The target was a bacterial chemotaxis phosphatase CheX-like domain-containing protein.

Target sequence: MLENLKAATFEVLETMFFLFPETLEGVAGLFHGPGVRAWVPIQGPKGLRVGLTVPLKMAQEMGANFLGISTDQLSQEKMEDVLKEAANMVAGAFLGREKASADFHLMPPQITILNLDEEKWEENGNHVLFAVDDYGMEVFLEKNGNS

Starting nanobody, numbered sequentially along the chain: QVQLVESGGGLVQAGGSLRLSCAASGRSTLNYVIGWFRQAQGKEREFVATIFSYSRITYYTNSVKGRFTISRDDATNTVYLQMNSLKPEDTAIYYCAAGPPGPGGLPGDYDAADYWGQGTQVTVSS

Computed backbone of the complex, before any changes:
């Protein structure tokens, strides 16, 4: 599952955002300041959610580049819509790679702004950390709170 | 299990307008990219327009840019194609299609659409 999530995430970043992630040691040190987390609840036999976390500055660059506008023209709402779309694409590509049954359904993505300094940034069986340019990025697969 | 139902086709004079609707239902439609394709008699099916679910980014084939507008209403899960300044060469069966977003899906690979509607005829007379 985590291997397919990593592969799906790399494919979305490379083909849809023209970003080229790298696996580096010490990536946790790149997670500081304000960030954006977007995730997709997945309804099915087991409740799951798939999501990503990026620094706010990276989210703004992703939003502007994806929409083909300057950062001066980018509202927070438009930036968030692009990040929701990115989470949607990662979740869809992940389920495709897993060959998930018709019983799994993507639900509308959710998003929040957070302080990356207030989180612990460790790889484990549910979380993968990457470098993208000089940014740290997380992708995760978790049980839903009510699953 | 996505169902797509097109409506709004018909006969119209050149220079006229039509609005096509695609009502999508099913548990996976909330996250799908939805778009329009068309097939004129004796021609291959061609891409017309798509709209992303959340970013609202739209893509159009060159021959319809500036004349057609795709939009999406999340409350009704319906996608619209407003077709203005219609030309006889716009005559075709118009199909609604839905597919997964991003790589290996719409709009990048129109053969990757998972679901197709039955189509609605648009005829533009000169």
């Amino acid at each position: 599952m985590l291997e397919n999530l990593k592969a799906a995430t790399f494919e979305v970043l490379e083909t849809m955002f023209f970003l080229f992630p790298e696996t580096l040691e010490g990536v946790a040190g790149l997670f500081h300041g304000p960030g954006v987390r977007a995730w997709v609840p997945i309804q099915g036999p087991k409740g799951l959610r798939v999501g990503l976390t990026v620094p706010l500055k990276m989210a703004q660059e992703m939003g502007a580049n994806f929409l083909g506008i300057s950062t001066d023209q980018l509202s927070q709402e438009k930036m968030e819509d692009v990040l929701k779309e990115a989470a949607n694409m990662v979740a869809g590509a992940f389920l495709g790679r897993e060959k998930a049954s018709a019983d799994f359904h993507l639900m509308p993505p959710q998003i929040t702004i957070l302080n990356l300094d207030e989180e612990k940034w460790e790889e484990n069986g549910n979380h993968v950390l990457f470098a993208v340019d000089d940014y740290g990025m997380e992708v995760f697969l978790e049980k839903n709170g009510n699953s | 299990q996505v169902q797509l139902v097109e409506s709004g086709g018909g006969l119209v004079q050149a220079g006229g307008s039509l609005r096509l609707s695609c009502a999508a239902s099913g548990r996976s439609t909330l996250n799908y990219v939805i778009g329009w394709f068309r097939q004129a008699q004796g021609k291959e099916r061609e891409f017309v327009a798509t709209i992303f679910s959340y970013s609202r980014i739209t893509y159009y084939t060159n021959s319809v840019k500036g004349r057609f507008t795709i939009s999406r209403d999340d409350a009704t899960n319906t996608v619209y194609l407003q077709m203005n300044s219609l030309k006889p060469e716009d005559t075709a069966i118009y199909y609604c299609a839905a597919g997964p977003p991003g790589p290996g899906g719409l709009p990048g690979d129109y053969d990757a659409a998972d679901y197709w509607g039955q189509g609605t005829q648009v005829t533009v007379s000169s």

Every structure, and every gain, loss or unchanged result below, was computed rather than measured.

## Step 1: position 54

Swapping Tyr54→Arg in the nanobody's CDR2 gave a large predicted loss against the starting design, the initial reference. The tyrosine had rested against target Lys84, Glu85, Asn88 and Pro109, its backbone hydrogen-bonded to Glu85. The variant could not be placed reliably, but a flexible, charged chain was plausibly a poor substitute for a flat ring beside Lys84.

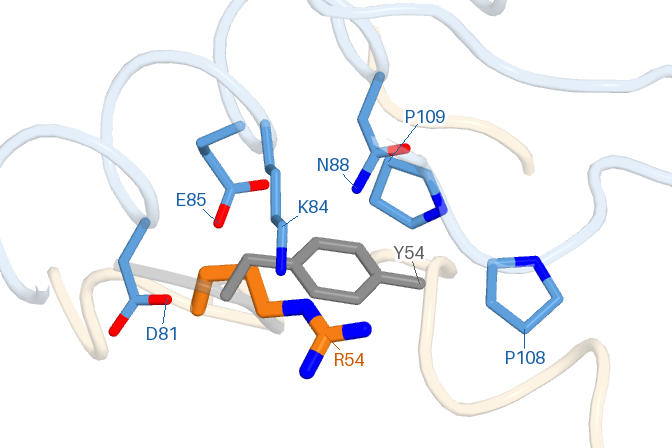
Tyr54→Arg near target Lys84, Glu85, Asn88 and Pro109, with the old side chain gray, the new one orange and target residues blue. Throughout, dashed lines are the polar contacts of just the one model drawn; the text follows the consensus of the predictions, so the two can differ.

## Step 2: position 55

With Ser55→Pro in CDR2, predicted affinity decreased sharply. The serine had touched target Phe66 and Val82 and hydrogen-bonded to Glu85 through both backbone and side chain. Proline has neither an amide hydrogen nor a hydroxyl to donate, a likely cause, although the variant's binding geometry was uncertain.

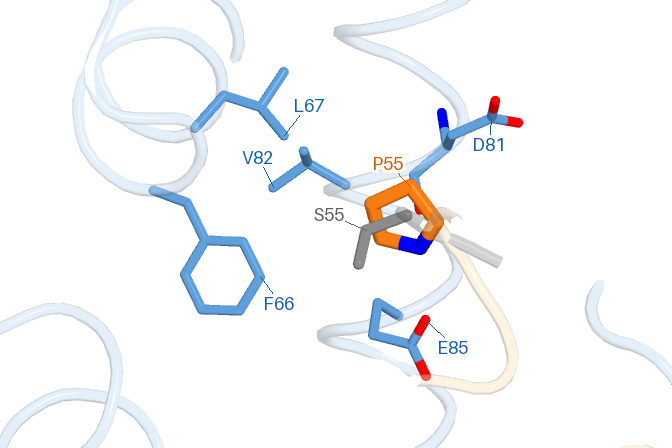
Ser55→Pro, overlaid on the reference pose, near target Phe66, Val82 and Glu85.

## Step 3: positions 30, 31 and 54

Leu30→Val/Asn31→Arg/Tyr54→Leu was predicted to bind more weakly. In CDR1, Leu30 had made no consistent contact, whereas Asn31 had hydrogen-bonded to target Asn88 and the Met107 backbone. A long arginine might have crowded that spot, and leucine removed the ring at 54. With no dependable model of the complex, the swaps could not be weighed separately.

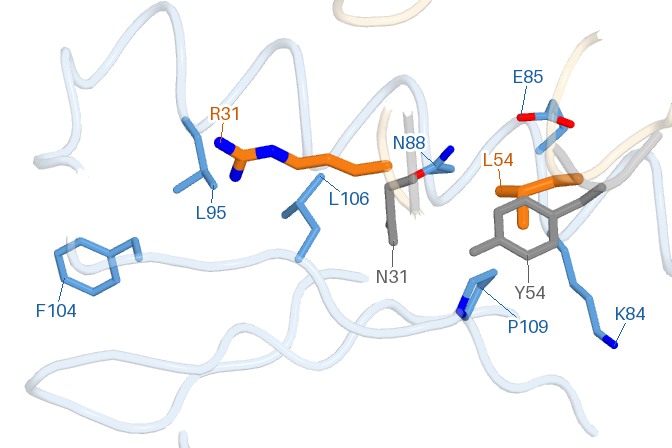
Asn31→Arg/Tyr54→Leu, overlaid on the reference pose, near target Glu85, Asn88, Leu106 and Pro109.

## Step 4: positions 30, 54 and 103

Leu30→Glu/Tyr54→Arg/Pro103→Ser brought a large predicted loss, and the variant's placement was doubtful. Pro103, in CDR3, had lain against target Glu11, Val12 and Met16, where serine would offer less nonpolar surface. Arg54 had been costly by itself, however, so the other swaps could not be judged.

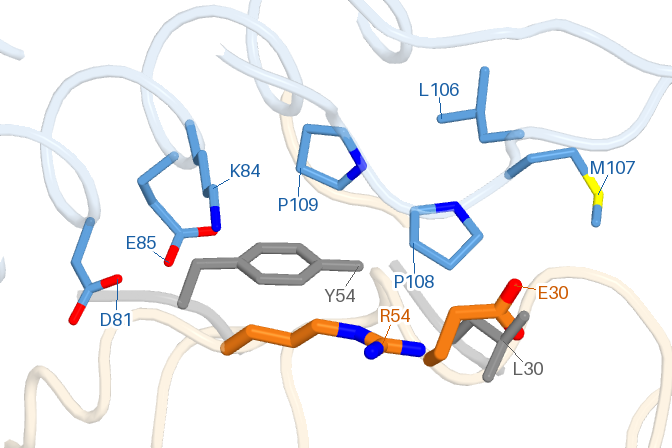
Leu30→Glu/Tyr54→Arg, superposed on the reference pose, near target Lys84, Glu85, Met107 and Pro109.

## Step 5: positions 27 and 54

The Arg27→Lys/Tyr54→Arg variant was predicted to bind far more weakly. Arg27, in CDR1, had leaned on target His105, and lysine preserved its charge. No trustworthy arrangement emerged, and Arg54 was again the likelier cause.

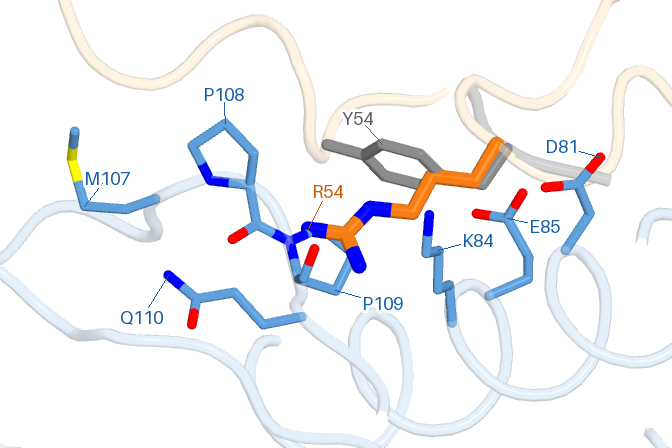
Tyr54→Arg, superposed on the reference pose, near target Lys84, Glu85 and Pro109.

## Step 6: position 101

Pro101→Asn in CDR3 increased predicted affinity and became the reference. Proline had touched target Asn88 and Met89; asparagine stayed against Met89 and hydrogen-bonded to Glu85. Meanwhile, binder Asn31 lost its backbone bond to Asn88, and binder Ser55 lost some packing. The benefit may have come from freeing the loop of proline's rigidity as much as from the new bond.

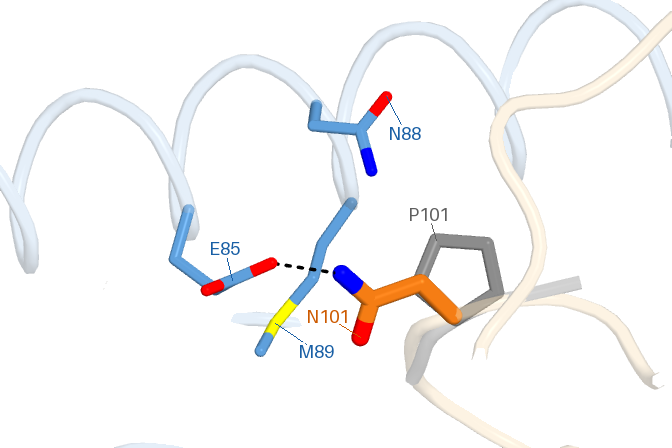
Pro101→Asn beside target Glu85, Asn88 and Met89.

## Step 7: positions 54 and 57

Predicted affinity decreased with Tyr54→Trp/Ile57→Leu, both in CDR2. Tryptophan kept the backbone bond to target Glu85 and reached Pro108, but left Lys84. Leucine retained target Phe66 while losing Leu67, and binder Pro103 came away from target Met16. Either change in shape could have loosened the fit.

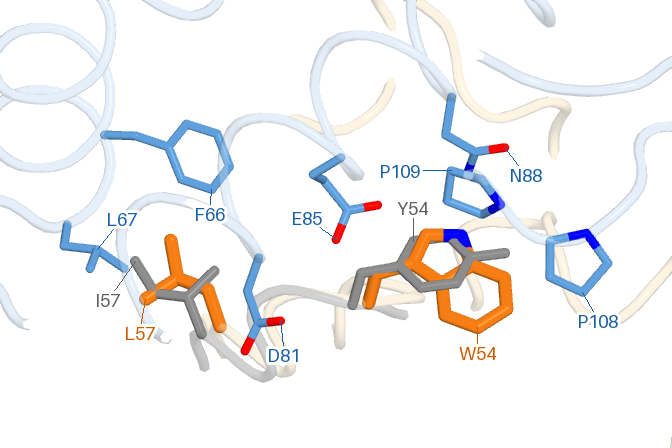
Tyr54→Trp/Ile57→Leu among target Phe66, Leu67, Glu85, Asn88, Pro108 and Pro109.

## Step 8: positions 28, 52 and 54

Ser28→Gln/Phe52→Arg/Tyr54→Phe produced a predicted gain and was carried forward. In CDR1, Ser28 had only grazed target His105. The longer glutamine lay against it and hydrogen-bonded to the backbone of target Ser101, Ala102 and Phe104, an exposed loop suited to an amide partner. Binder Leu30 also met target Met107, and binder Asn31 gained bonds to the backbone of target Phe104 and Leu106.

In CDR2, Arg52 gave up the old ring's contacts with target Phe66 and Met89 but put a positive charge beside Glu85. Phe54 kept all the tyrosine's contacts, suggesting that the hydroxyl was dispensable. This step could not apportion credit among the swaps.

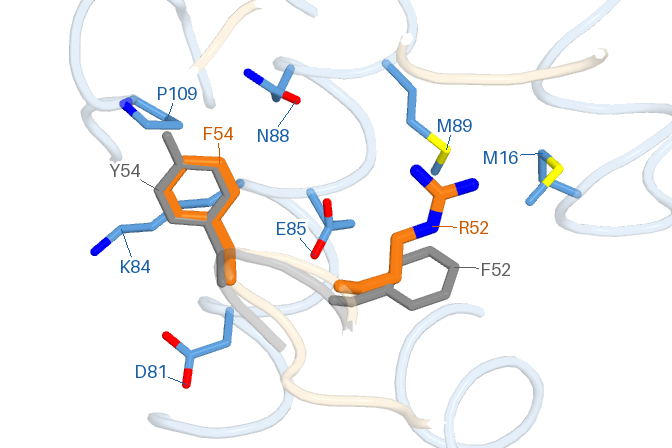
Phe52→Arg/Tyr54→Phe near target Lys84, Glu85, Asn88, Met89 and Pro109.

## Step 9: positions 55 and 99

Ser55→Ala/Gly99→Val was predicted to bind more tightly and replaced the reference. Alanine gave up the side-chain hydrogen bond to target Glu85 but kept the backbone bond and the fit against Phe66 and Val82. Position 99, in CDR3, had no lasting target contact before or after, so any effect there was presumably indirect. Binder Arg52 now formed a salt bridge with Glu85 and touched Met89, while binder Leu106 reached target Met16. Losing the hydroxyl may have freed Glu85 for the arginine, though neither swap was tested alone.

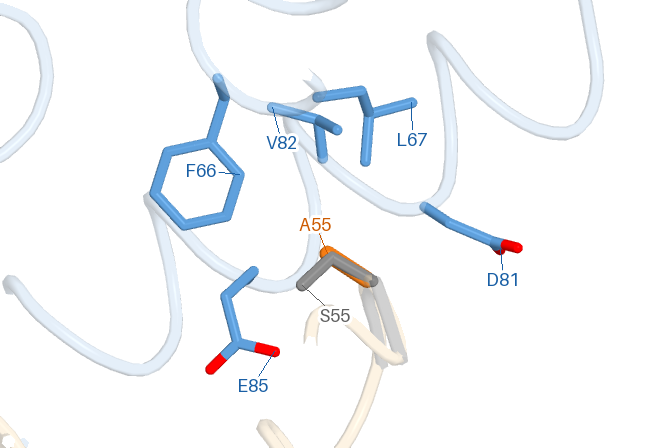
Ser55→Ala beside target Phe66, Val82 and Glu85.

## Step 10: position 101

Asn101→Ala left predicted affinity about the same, and the reference stood. The asparagine had by then been hydrogen-bonding to target Asn88, whereas alanine merely brushed Asn88, Gly92 and Ala93. Binder Leu106 also lost target Met16. Evidently the amide was not essential here.

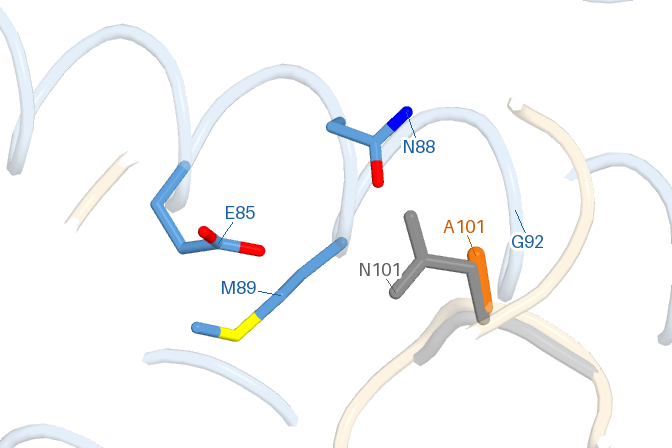
Asn101→Ala near target Asn88, Met89 and Gly92.

## Step 11: position 55

A large predicted loss followed Ala55→Tyr. The tyrosine touched only target Asp81, abandoning Phe66, Val82 and the backbone bond to Glu85. Binder Phe54 slipped off target Lys84, and CDR1 lost hydrogen bonds, which a few new contacts did not offset. The recess that held serine or alanine appeared too small for the ring.

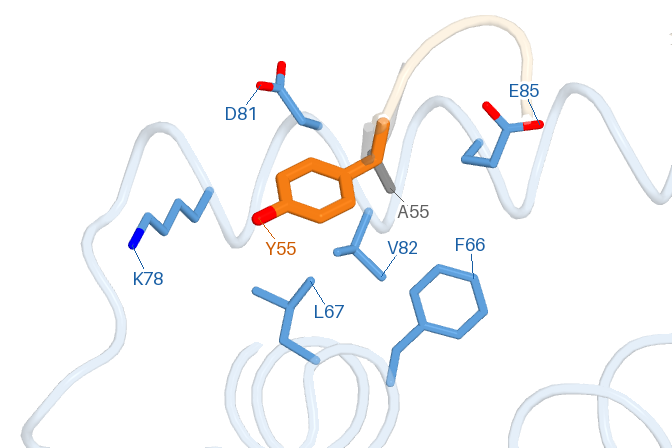
Ala55→Tyr near target Phe66, Asp81, Val82 and Glu85.

## Step 12: position 102

With Gly102→Tyr in CDR3, predicted affinity increased, and the swap was kept. Glycine had scarcely reached target Met89 and Ala93. Tyrosine settled against both, along with Val12 and Met16, and hydrogen-bonded to Glu11 and Thr15, taking over the surface that binder Pro103 had covered. A ring with a polar tip seemed well matched to this hydrophobic patch and its polar rim.

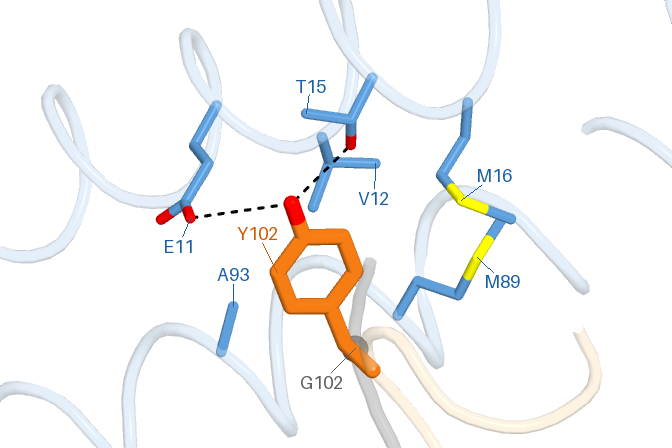
Gly102→Tyr among target Glu11, Val12, Thr15, Met16, Met89 and Ala93.

## Step 13: position 31

Asn31→Gly was neutral for predicted affinity and was not adopted. The asparagine's hydrogen bonds to the backbone of target Phe104 and Leu106 disappeared, leaving only a faint contact with the latter. Those bonds may have done little more than repay the cost of displacing water.

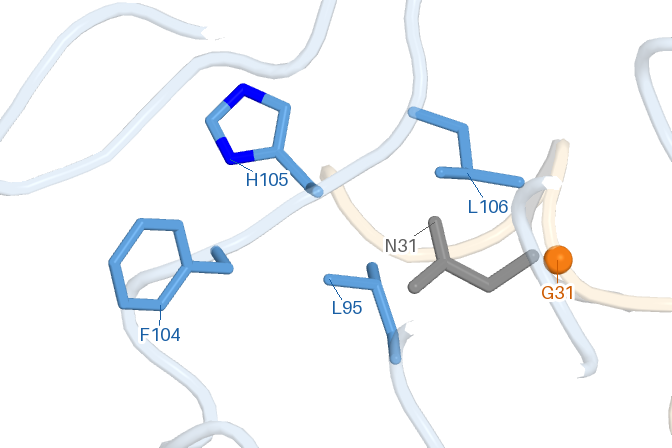
Asn31→Gly beside target Phe104, His105 and Leu106.

## Step 14: position 101

The Asn101→Asp variant was predicted to bind much more weakly. Aspartate kept a hydrogen bond to target Asn88 but lost the bond to its backbone and brought a negative charge close to Glu85. Binder Ser53 lost its backbone bond to Glu85, and binder Arg52 left Met89. Since alanine had been tolerated, charge repulsion was a likelier explanation than the missing amide.

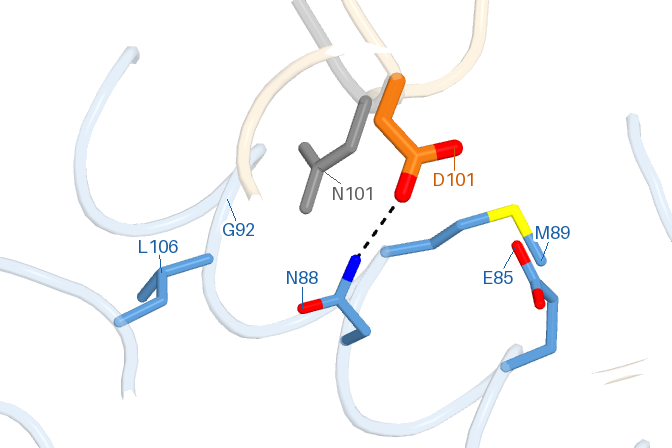
Asn101→Asp near target Glu85, Asn88 and Met89.

## Step 15: position 31

Predicted affinity was essentially unchanged by Asn31→Ser, so asparagine stayed. Serine only skimmed target Leu106 and did not reproduce the bonds to the target backbone, while the binder's own Leu106 lost target Met16. As with glycine, a smaller residue seemed sufficient.

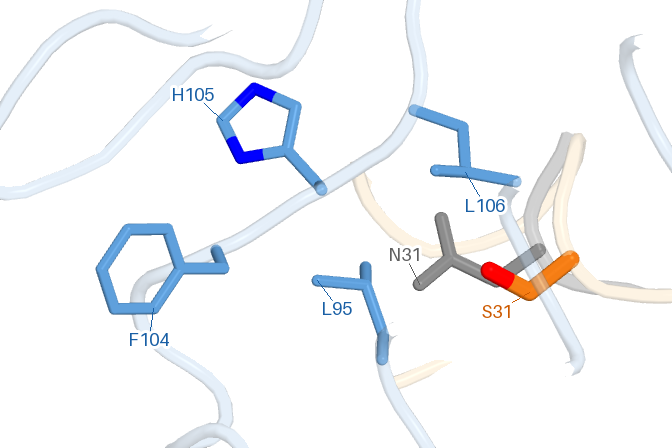
Asn31→Ser beside target Phe104, His105 and Leu106.

## Step 16: position 52

Arg52→Phe, a return to the starting residue, caused a large predicted loss. The ring touched target Met16, Phe66 and Glu85 but gave up Met89 and the salt bridge to Glu85. This single swap showed that arginine mattered in the reference, probably because its charge complemented the glutamate as hydrophobic contact could not.

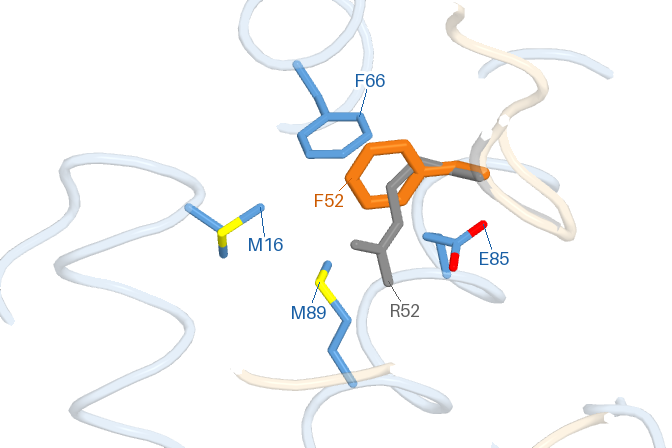
Arg52→Phe among target Met16, Phe66, Glu85 and Met89.

## The final design

The best design came from step 12 and carried Ser28→Gln/Phe52→Arg/Tyr54→Phe/Ser55→Ala/Gly99→Val/Pro101→Asn/Gly102→Tyr. It was predicted to bind far more tightly than the start, with a confidently modelled interface.

Final sequence: QVQLVESGGGLVQAGGSLRLSCAASGRQTLNYVIGWFRQAQGKEREFVATIRSFARITYYTNSVKGRFTISRDDATNTVYLQMNSLKPEDTAIYYCAAVPNYPGGLPGDYDAADYWGQGTQVTVSS

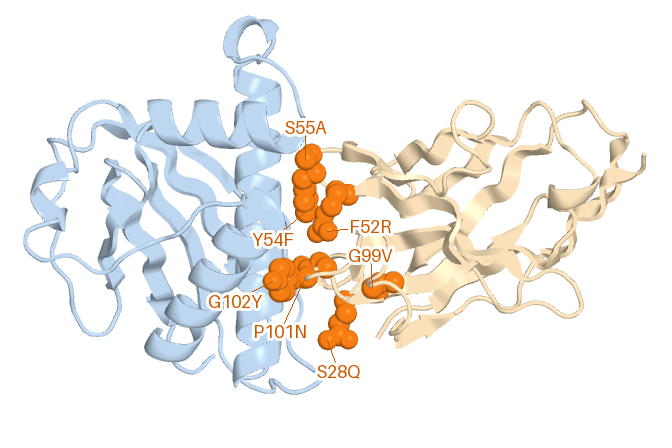
The final complex, with the target pale blue, the nanobody pale orange and side chains that differ from the start as orange spheres.

## What the target wants

The predictions favored a binder organized around target Glu85, with a salt bridge from arginine at 52 and backbone hydrogen bonds from binder positions 53 to 55. Position 54 suited phenylalanine or tyrosine, lying against target Lys84, Asn88 and Pro109. Position 55 called for a small residue, alanine or serine, beside target Phe66 and Val82.

On either side, they favored tyrosine at binder position 102, covering target Val12, Met16 and Met89 while bonding to Glu11 and Thr15, and a CDR1 lying along the target loop from Ala102 to Pro108. Gln28 bonded to that loop's backbone, although its contribution was never isolated. Binder position 101 accepted a small uncharged residue, asparagine or alanine, and position 31 accepted asparagine, serine or glycine.

The predictions argued against arginine at 54, proline or a bulky ring at 55, a return to phenylalanine at 52, and a negative charge at 101, next to the target's Glu85.